Variations on a miniprotein binder for an actinomycete thioesterase

The target was a thioesterase from Actinomycetes, possibly a single domain of it: MHPDARSSWFWIPHPRRAPKFRLVCFAHAGGAATHFSALSTALPPDTELWAAQLPGRFVRHREPPPTSLPELVAQMTDVLRSAADPEVPMALLGQSFGGLLAAEVARQLEPGLPVLALAVLSASPPHLLTSIPAITREEVPDLLLRTDGGAQEILDSAEFRDVVLNRVWTDLELLRQVPVVERPTLRCPVHAIAGTHDSEIGTAEMAQWQQYTESVFTMNELPAPHLIASAHAAELSDIVTELLRADLATCWNNHPVHQTEGR

The starting binder was this: NKEIFIKVLFSLLKYVDIFIEAIEKGGVSIEKVVDFIEKVLNKKDSKVSRAFSKLDEDDRKKVIEMVLEFVLEVLDDDDD

Predicted complex (target, then binder):
């Protein structure tokens, strides 16, 4: 039997026979699960990457796009909870918009399912999101040009321009729904990873993710633009792998939920 | 070279979901998708175009065909 919820909501580019880690990845605004193909290839064989597939894109292109962040988070949380394997610790990774989505999913999982770690790439912490409400639809092309090195080709194409612009806008409308006035605290480690060539968010802003965890926080840098995961997959794999192995050894084995029989 | 082939392939895979939506909802033809792919691969002074130029003729054709097959497989899987 194949779990349908897993195949609908998450794409697994490289299924592993006996994974030690499950890395659940959430793409930037307008991105899709295929953004993580290079990272999945770069990861060691003990790590199985699960790339989130949002309704309205990729294999789910016939479904309407999501309009409610709370409903989207609840749906993904339910799937991850149902697919949980006590012997395979789960970590979440999100880039830009996906970092905030991953953080919301992690927060909702933790009451009932331990999370090994949250990695956030090029993502404003929730309390700094005030700039997103100011961005208009007409400003989206300029935002895309600043954040995605391949955007010019899409924006120059009459056939494809509106597809990407609409998708980015839909994701920005979801981002506006992230709560910005409260500082939810995670029990898992949080690892911030900044691109030193990123014009949108710098290391100082990324370091402020520290206030969102009661556990270990690390601040990491790569010589990368805003979109790290595809352009620097090998370096990202090395950092993430090292951090997750350390988290397993120091923090994970002491978490009460995952110490039960049958872990 | 296998490493170069894979770099070109991954550079194109980021567009696949855009191609799927444009075909399904916008009526965009496969010819327009091919035209776009070739525009990206032949753009002057890009990393992907430099990598593509290092492929032999058979591999250049094959990488485009693999992307198109992937697009068409996704569209056909929803054929019910």
């Amino acid at each position: 039997m194949h779990p349908d919820a897993r195949s609908s909501w998450f794409w697994i580019p490289h299924p592993r026979r006996a994974p030690k880690f499950r890395l659940v990845c959430f793409a930037h605004a307008g991105g899709a699960a295929t953004h993580f193909s290079a990272l999945s290839t770069a990861l060691p064989p003990d790590t199985e990457l699960w790339a989130a597939q949002l309704p309205g894109r990729f294999v789910r292109h016939r479904e309407p796009p999501p309009t409610s962040l709370p409903e989207l988070v609840a749906q993904m949380t339910d799937v991850l909870r149902s697919a949980a394997d006590p012997e395979v610790p789960m970590a979440l990774l999100g880039q830009s918009f996906g970092g905030l989505l991953a953080a919301e999913v992690a927060r909702q999982l933790e009451p009932g399912l331990p999370v090994l770690a949250l990695a956030v790439l090029s993502a404003s912490p929730p309390h700094l999101l005030t700039s997103i409400p100011a961005i208009t639809r007409e400003e989206v092309p300029d935002l895309l040009l600043r954040t995605d090195g391949g955007a010019q080709e899409i924006l120059d194409s009459a056939e494809f321009r509106d597809v990407v612009l609409n998708r980015v806008w839909t994701d920005l409308e979801l981002l506006r729904q992230v709560p910005v006035v409260e500082r939810p605290t995670l029990r898992c480690p949080v690892h911030a990873i900044a691109g030193t060539h990123d014009s949108e968010i710098g290391t100082a802003e990324m370091a402020q993710w520290q206030q969102y965890t009661e556990s270990v926080f690390t601040m990491n840098e790569l010589p990368a633009p805003h979109l790290i995961a595809s352009a620097h997959a090998a370096e990202l794999s090395d950092i993430v792998t090292e951090l997750l192995r350390a988290d397993l050894a120091t923090c994970w084995n002491n978490h009460p939920v995952h110490q039960t029989e049958g872990r | 070279n296998k490493e170069i082939f894979i770099k070109v392939l991954f550079s194109l895979l980021k567009y696949v979901d855009i191609f799927i939506e444009a075909i399904e909802k916008g009526g965009v033809s496969i010819e327009k998708v091919v035209d776009f792919i070739e525009k990206v691969l032949n753009k002057k002074d890009s990393k992907v175009s430099r990598a593509f130029s290092k492929l032999d003729e058979d591999d250049r054709k094959k990488v485009i065909e693999m992307v198109l097959e992937f697009v068409l497989e996704v569209l056909d899987d929803d054929d019910d």

Every structure and every verdict on binding here came from computation, not from experiment.

We began with E21L, K39P and D78E. The binder's E21 had touched target V163 and formed a salt bridge with R167, its K39 had grazed D156, and its D78 had hydrogen-bonded to H61 and rested against R62. Together the changes seemed to hurt predicted binding, and we kept the starting design. L21 lay against target V163 and R167 without the salt bridge, and E78 lost the hydrogen bond. Those losses may have mattered, as may a proline in the second helix, since proline cannot donate a backbone hydrogen bond.

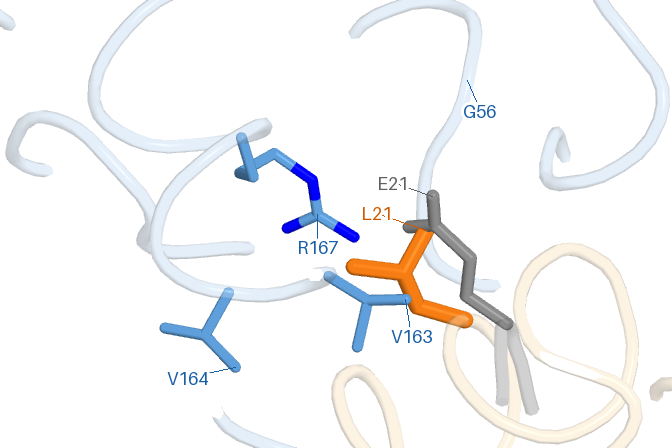
E21L near target G56, V163, V164 and R167, with the old side chain in gray, the new one in orange and target residues in blue. Here and below, any dashes link polar atoms that lie close in one sampled model; the description keeps to bonds found in a majority of the models.

Next came E24D, R50K and V74T. Binder E24 had met target H61 and paired with R62, V74 had lain against target F58 and V59, and binder R50 had no lasting contact. This variant was expected to equal the current lead, which stayed. D24 traded the salt bridge for a hydrogen bond to target H61, and T74 kept only V59. Small gains and losses may have cancelled.

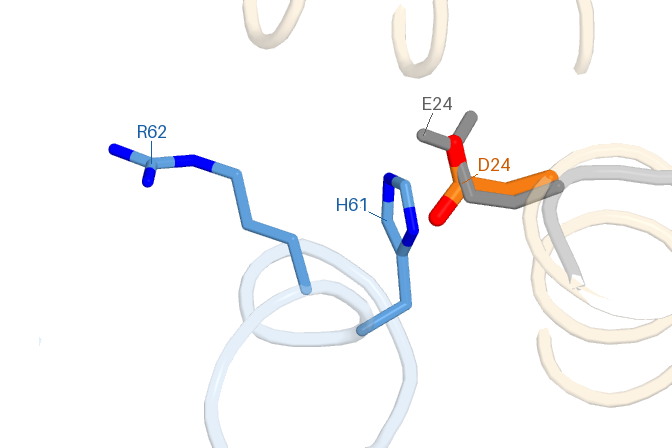
E24D beside target H61 and R62.

Then we tried D17S and E21Q, both in the first helix. Each acid had formed a salt bridge with target R167, with D17 also touching target A32 and F58, and E21 touching V163. The pair was predicted to bind more tightly and became the current lead. S17 and Q21 both hydrogen-bonded to target R167, while keeping F58 and V163 respectively. Neutral polar groups perhaps suited this partly hydrophobic patch because they cost less to shield from water than charges do.

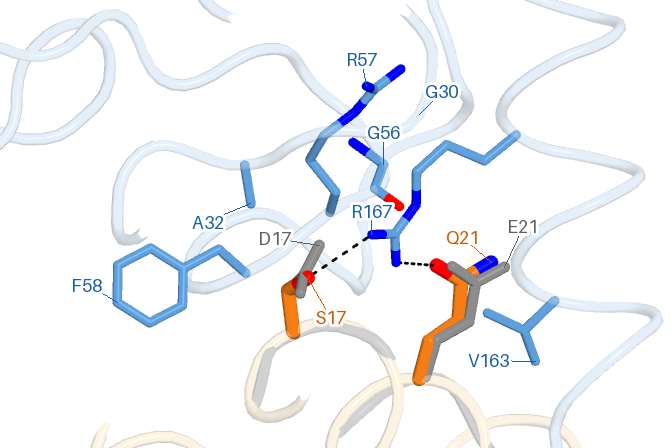
D17S and E21Q among target A32, F58, V163 and R167.

F19L, A22V and F36A followed. All three binder positions had touched target F160, and F36 had also reached E153, I154 and S157. These changes seemed to hurt predicted binding badly and were dropped. L19 lost its contact, V22 and A36 touched only target F160, and contacts from binder K32, V33 and V40 disappeared. Removing the aromatic rings probably hollowed out the hydrophobic cluster around target F160.

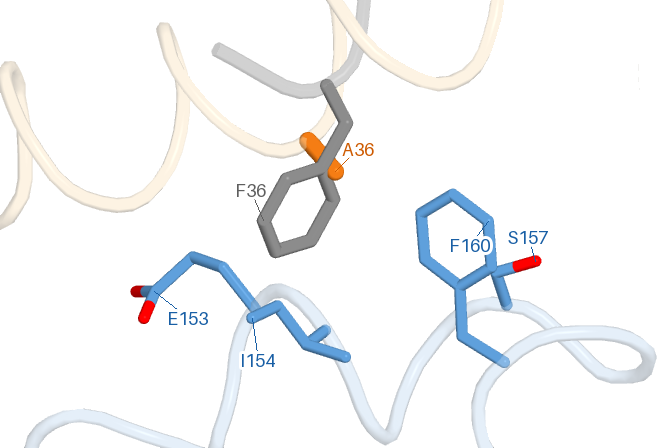
F36A opposite target E153, I154, S157 and F160.

We turned to S17M and E24I. Binder S17 had touched target F58 and hydrogen-bonded to R167, while binder E24 had met H61 and paired with R62. The variant was expected to fall far short of the current lead, and we set it aside. M17 lay against target A32 and R57, and I24 kept only H61. Neither side chain could offer an arginine an oxygen, which may explain the loss.

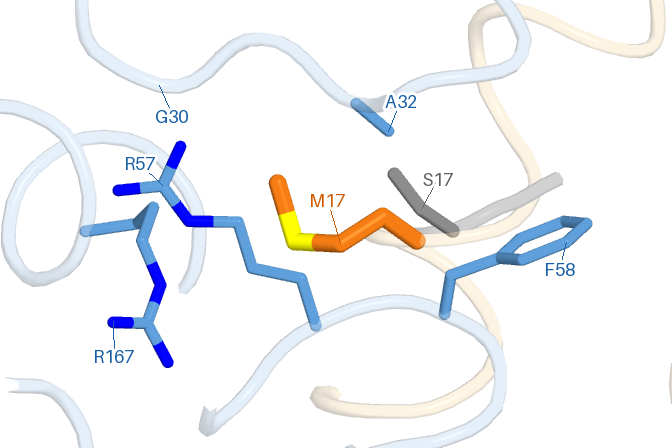
S17M near target A32, R57, F58 and R167.

The next variant carried F10N, D77K and D78A. Binder F10 had rested on target S37, A38 and T41, D77 had no steady partner, and D78 had hydrogen-bonded to target H61 and, through the backbone, to R62. The model called it probably tighter, so it took over as the current lead. N10 hydrogen-bonded to target S37 and T41, whose hydroxyls plausibly suited an amide better than a ring. K77 stayed off the target and A78 kept the backbone bond, though no change was tested alone.

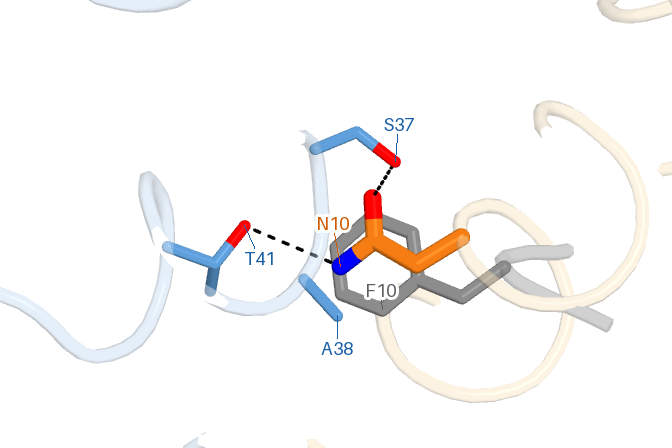
F10N against target S37, A38 and T41.

After that came K32L and D79L. Binder K32 had formed a salt bridge with target E159, and binder D79 one with target R62. The changes seemed to damage predicted binding severely and were not kept. The model could not place the binder reliably, so there were no new contacts to read. Losing charge pairs at both ends of the interface was a possible cause.

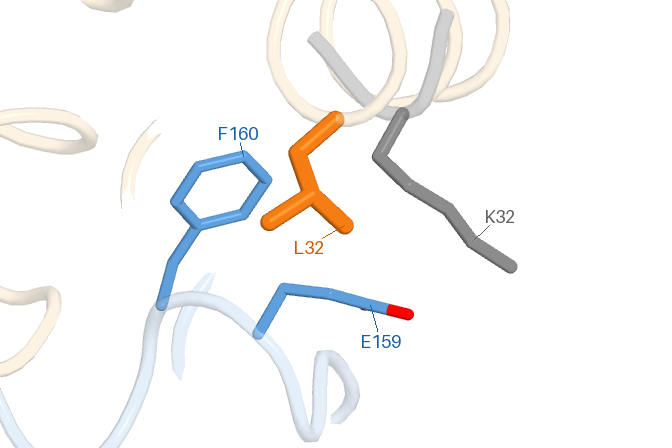
K32L near target E159 and F160, with the variant overlaid on the earlier design's pose.

We then tried Y15F and A78D. Binder Y15 had leaned on target I154, and A78 had made a backbone hydrogen bond with target R62. This variant was expected to match the current lead, which we retained. F15 still touched target I154, and D78 regained its bond to H61. Apparently neither the tyrosine hydroxyl nor that bond counted for much, hinting that the earlier gain owed more to F10N than to D78A.

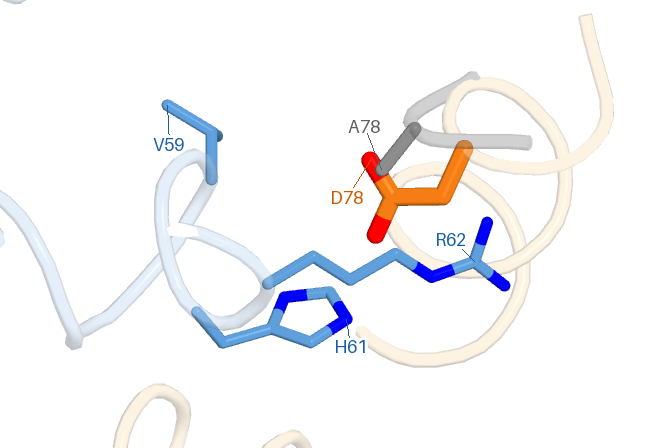
A78D beside target V59, H61 and R62.

Next were K7Q, Q21H and D79A. Binder K7 had no regular contact, Q21 had touched target V163 and hydrogen-bonded to R167, and D79 had paired with target R62. In the prediction the variant was probably indistinguishable from the current lead, and it went no further. H21 kept only target V163 and A79 merely brushed R62, while binder S17 gained a hydrogen bond to the backbone of target F58. That may have offset the losses, and the D79 salt bridge looked dispensable.

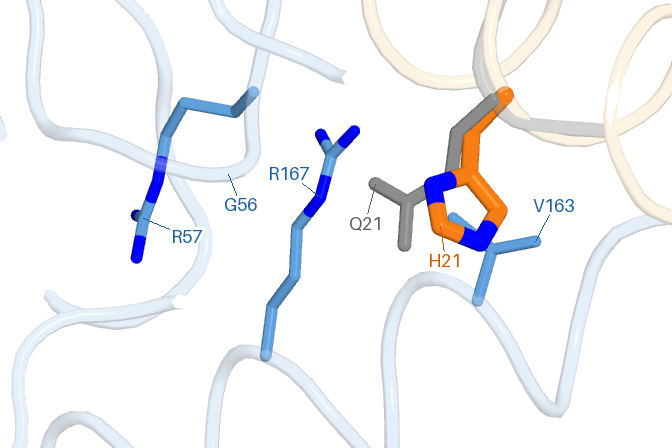
Q21H among target G56, R57, V163 and R167.

Another variant combined K14I, I18T and E24D. Binder K14 had skimmed target T34, H35 and S230, I18 had nestled against target I154, F160, V163 and V164, and E24 had met target H61 and R62. The set seemed to help predicted binding and became the current lead. I14 remained a glancing contact. T18 kept target F160 and V164 and hydrogen-bonded to R167, while D24 bonded to H61 and held the R62 salt bridge. Binder S17 gave up target R167 for the backbone of F58, and binder Q21 reached target R57 and the backbone of G56. Threonine, with both a methyl and a hydroxyl, plausibly suited this mixed site, but the credit could not be divided.

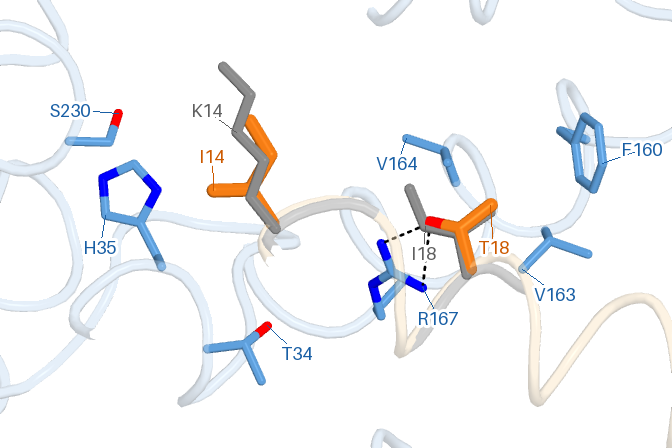
I18T and K14I near target T34, H35, F160, V164, R167 and S230.

We moved to K32R, E73Q and D79N. Binder K32 and D79 had paired with target E159 and R62 respectively, while E73 had no stable contact. The variant was expected to bind about as well as the current lead, and was not adopted. R32 preserved the salt bridge and N79 hydrogen-bonded to target R62, so similar chemistry apparently sufficed.

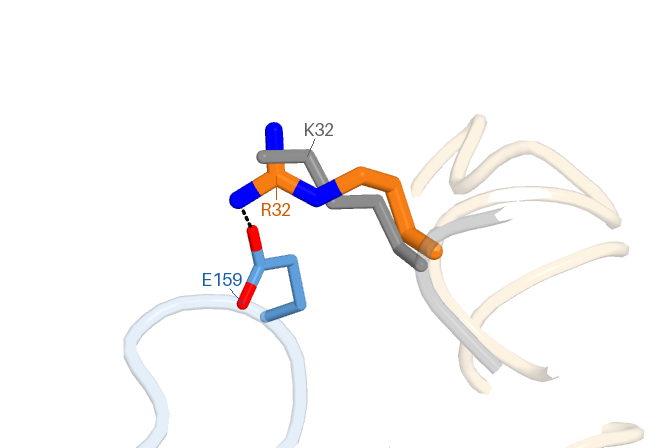
K32R beside target E159.

Then came Q21N, K25E and K39I. Binder Q21 had hydrogen-bonded to target R167 and the G56 backbone and touched R57 and V163, while binder K25 and K39 had only grazed target H61 and E153 respectively. The model rated this probably far looser, so the current lead stood. No dependable binding position emerged. The shorter asparagine may not have reached its partners, but histidine had been tolerated there without those bonds, so the lysine changes were also suspects.

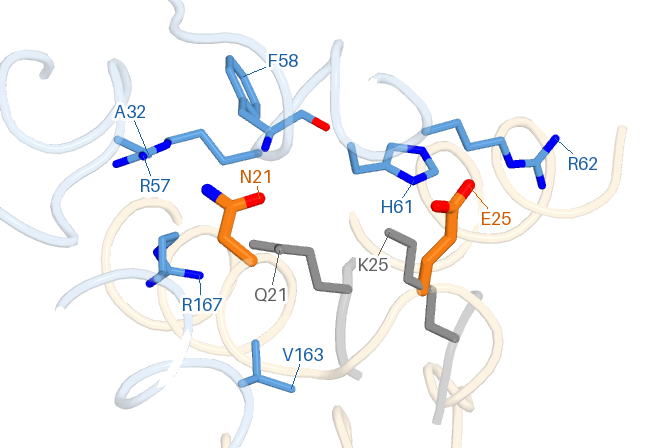
Q21N and K25E near target R57, H61, R62, V163 and R167, with the variant overlaid on the earlier design's pose.

I6Y, I14L and V28L followed. Binder I6 had brushed target T41, I14 had skimmed target T34, H35 and S230, and V28, in a loop, had rested on target E159 and F160. These changes seemed to hurt predicted binding greatly and were discarded. The placement was again uncertain. Larger side chains at positions 6 or 28 may have crowded the fit, but the contacts did not identify a culprit.

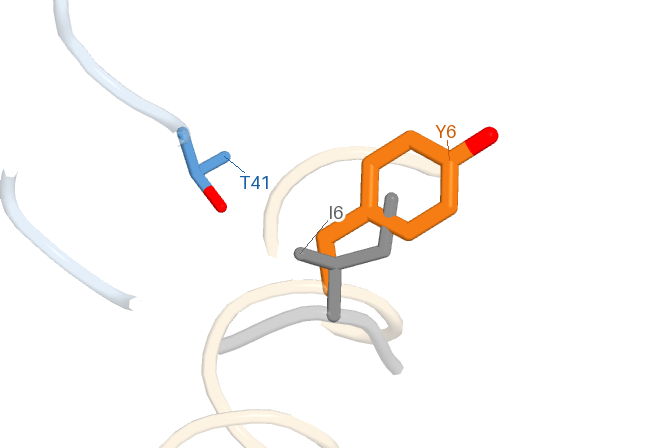
I6Y near target T41, with the variant overlaid on the earlier design's pose.

We also tried K25L and S53A. Binder K25 had made only light contact with target H61, and S53, in the third helix, had none that lasted. The variant was expected to fall well below the current lead, which remained in place. It had no trustworthy docked position, and such faint contacts did not explain why.

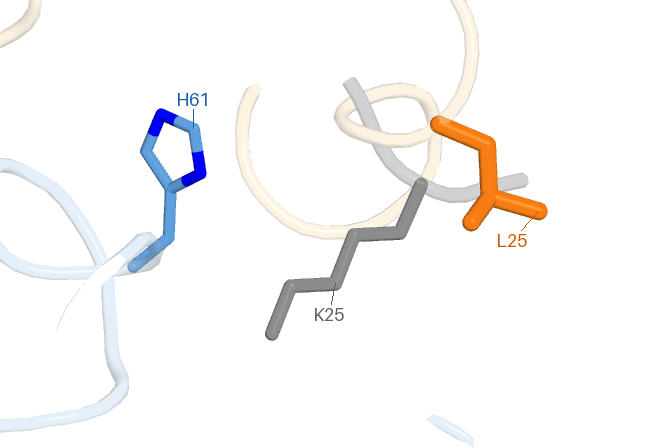
K25L beside target H61.

The best design therefore carried F10N, K14I, D17S, I18T, E21Q, E24D, D77K and D78A. It was predicted to bind far better than the start, with a confidently modelled interface, and its sequence was this: NKEIFIKVLNSLLIYVSTFIQAIDKGGVSIEKVVDFIEKVLNKKDSKVSRAFSKLDEDDRKKVIEMVLEFVLEVLDKADD

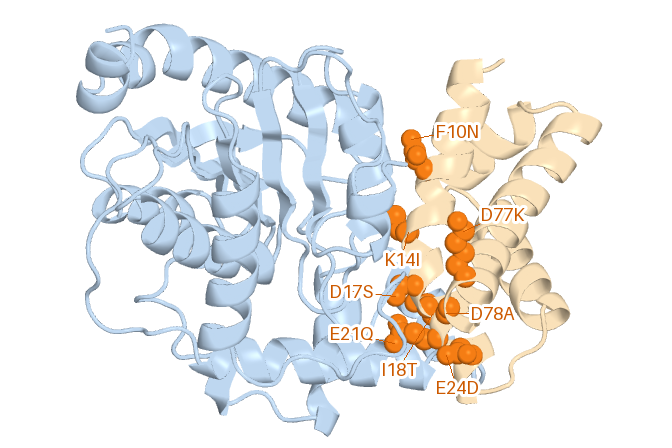
The whole final complex, with the target in pale blue, the binder in pale orange and side chains that differ from the start as orange spheres.

So what did this target want? The predictions favored two hydrophobic patches joined by polar contacts. Binder F19, A22, V28, V33 and F36 surrounded target F160, with an aromatic ring at 15 on target I154, while binder V16, I20 and F70 covered target F58. Between them, around target R167 and the nearby backbone, the preferred binder residues were neutral hydrogen bonders, S17, T18 and Q21. At the edges, the predictions favored an amide at binder position 10 for target S37 and T41, an acid at 24 for H61 and R62, and positive charges at 32 and 43 for E159 and E153. Binder positions 78 and 79 were more forgiving.

The predictions argued against shrinking F19 and F36 together, putting hydrophobic side chains at 17 and 24, or replacing both charges at 32 and 79 with leucine. Every variant that altered binder K25 or K39 also fared worse. Since changes always came in groups, these warnings applied most firmly to the combinations tried.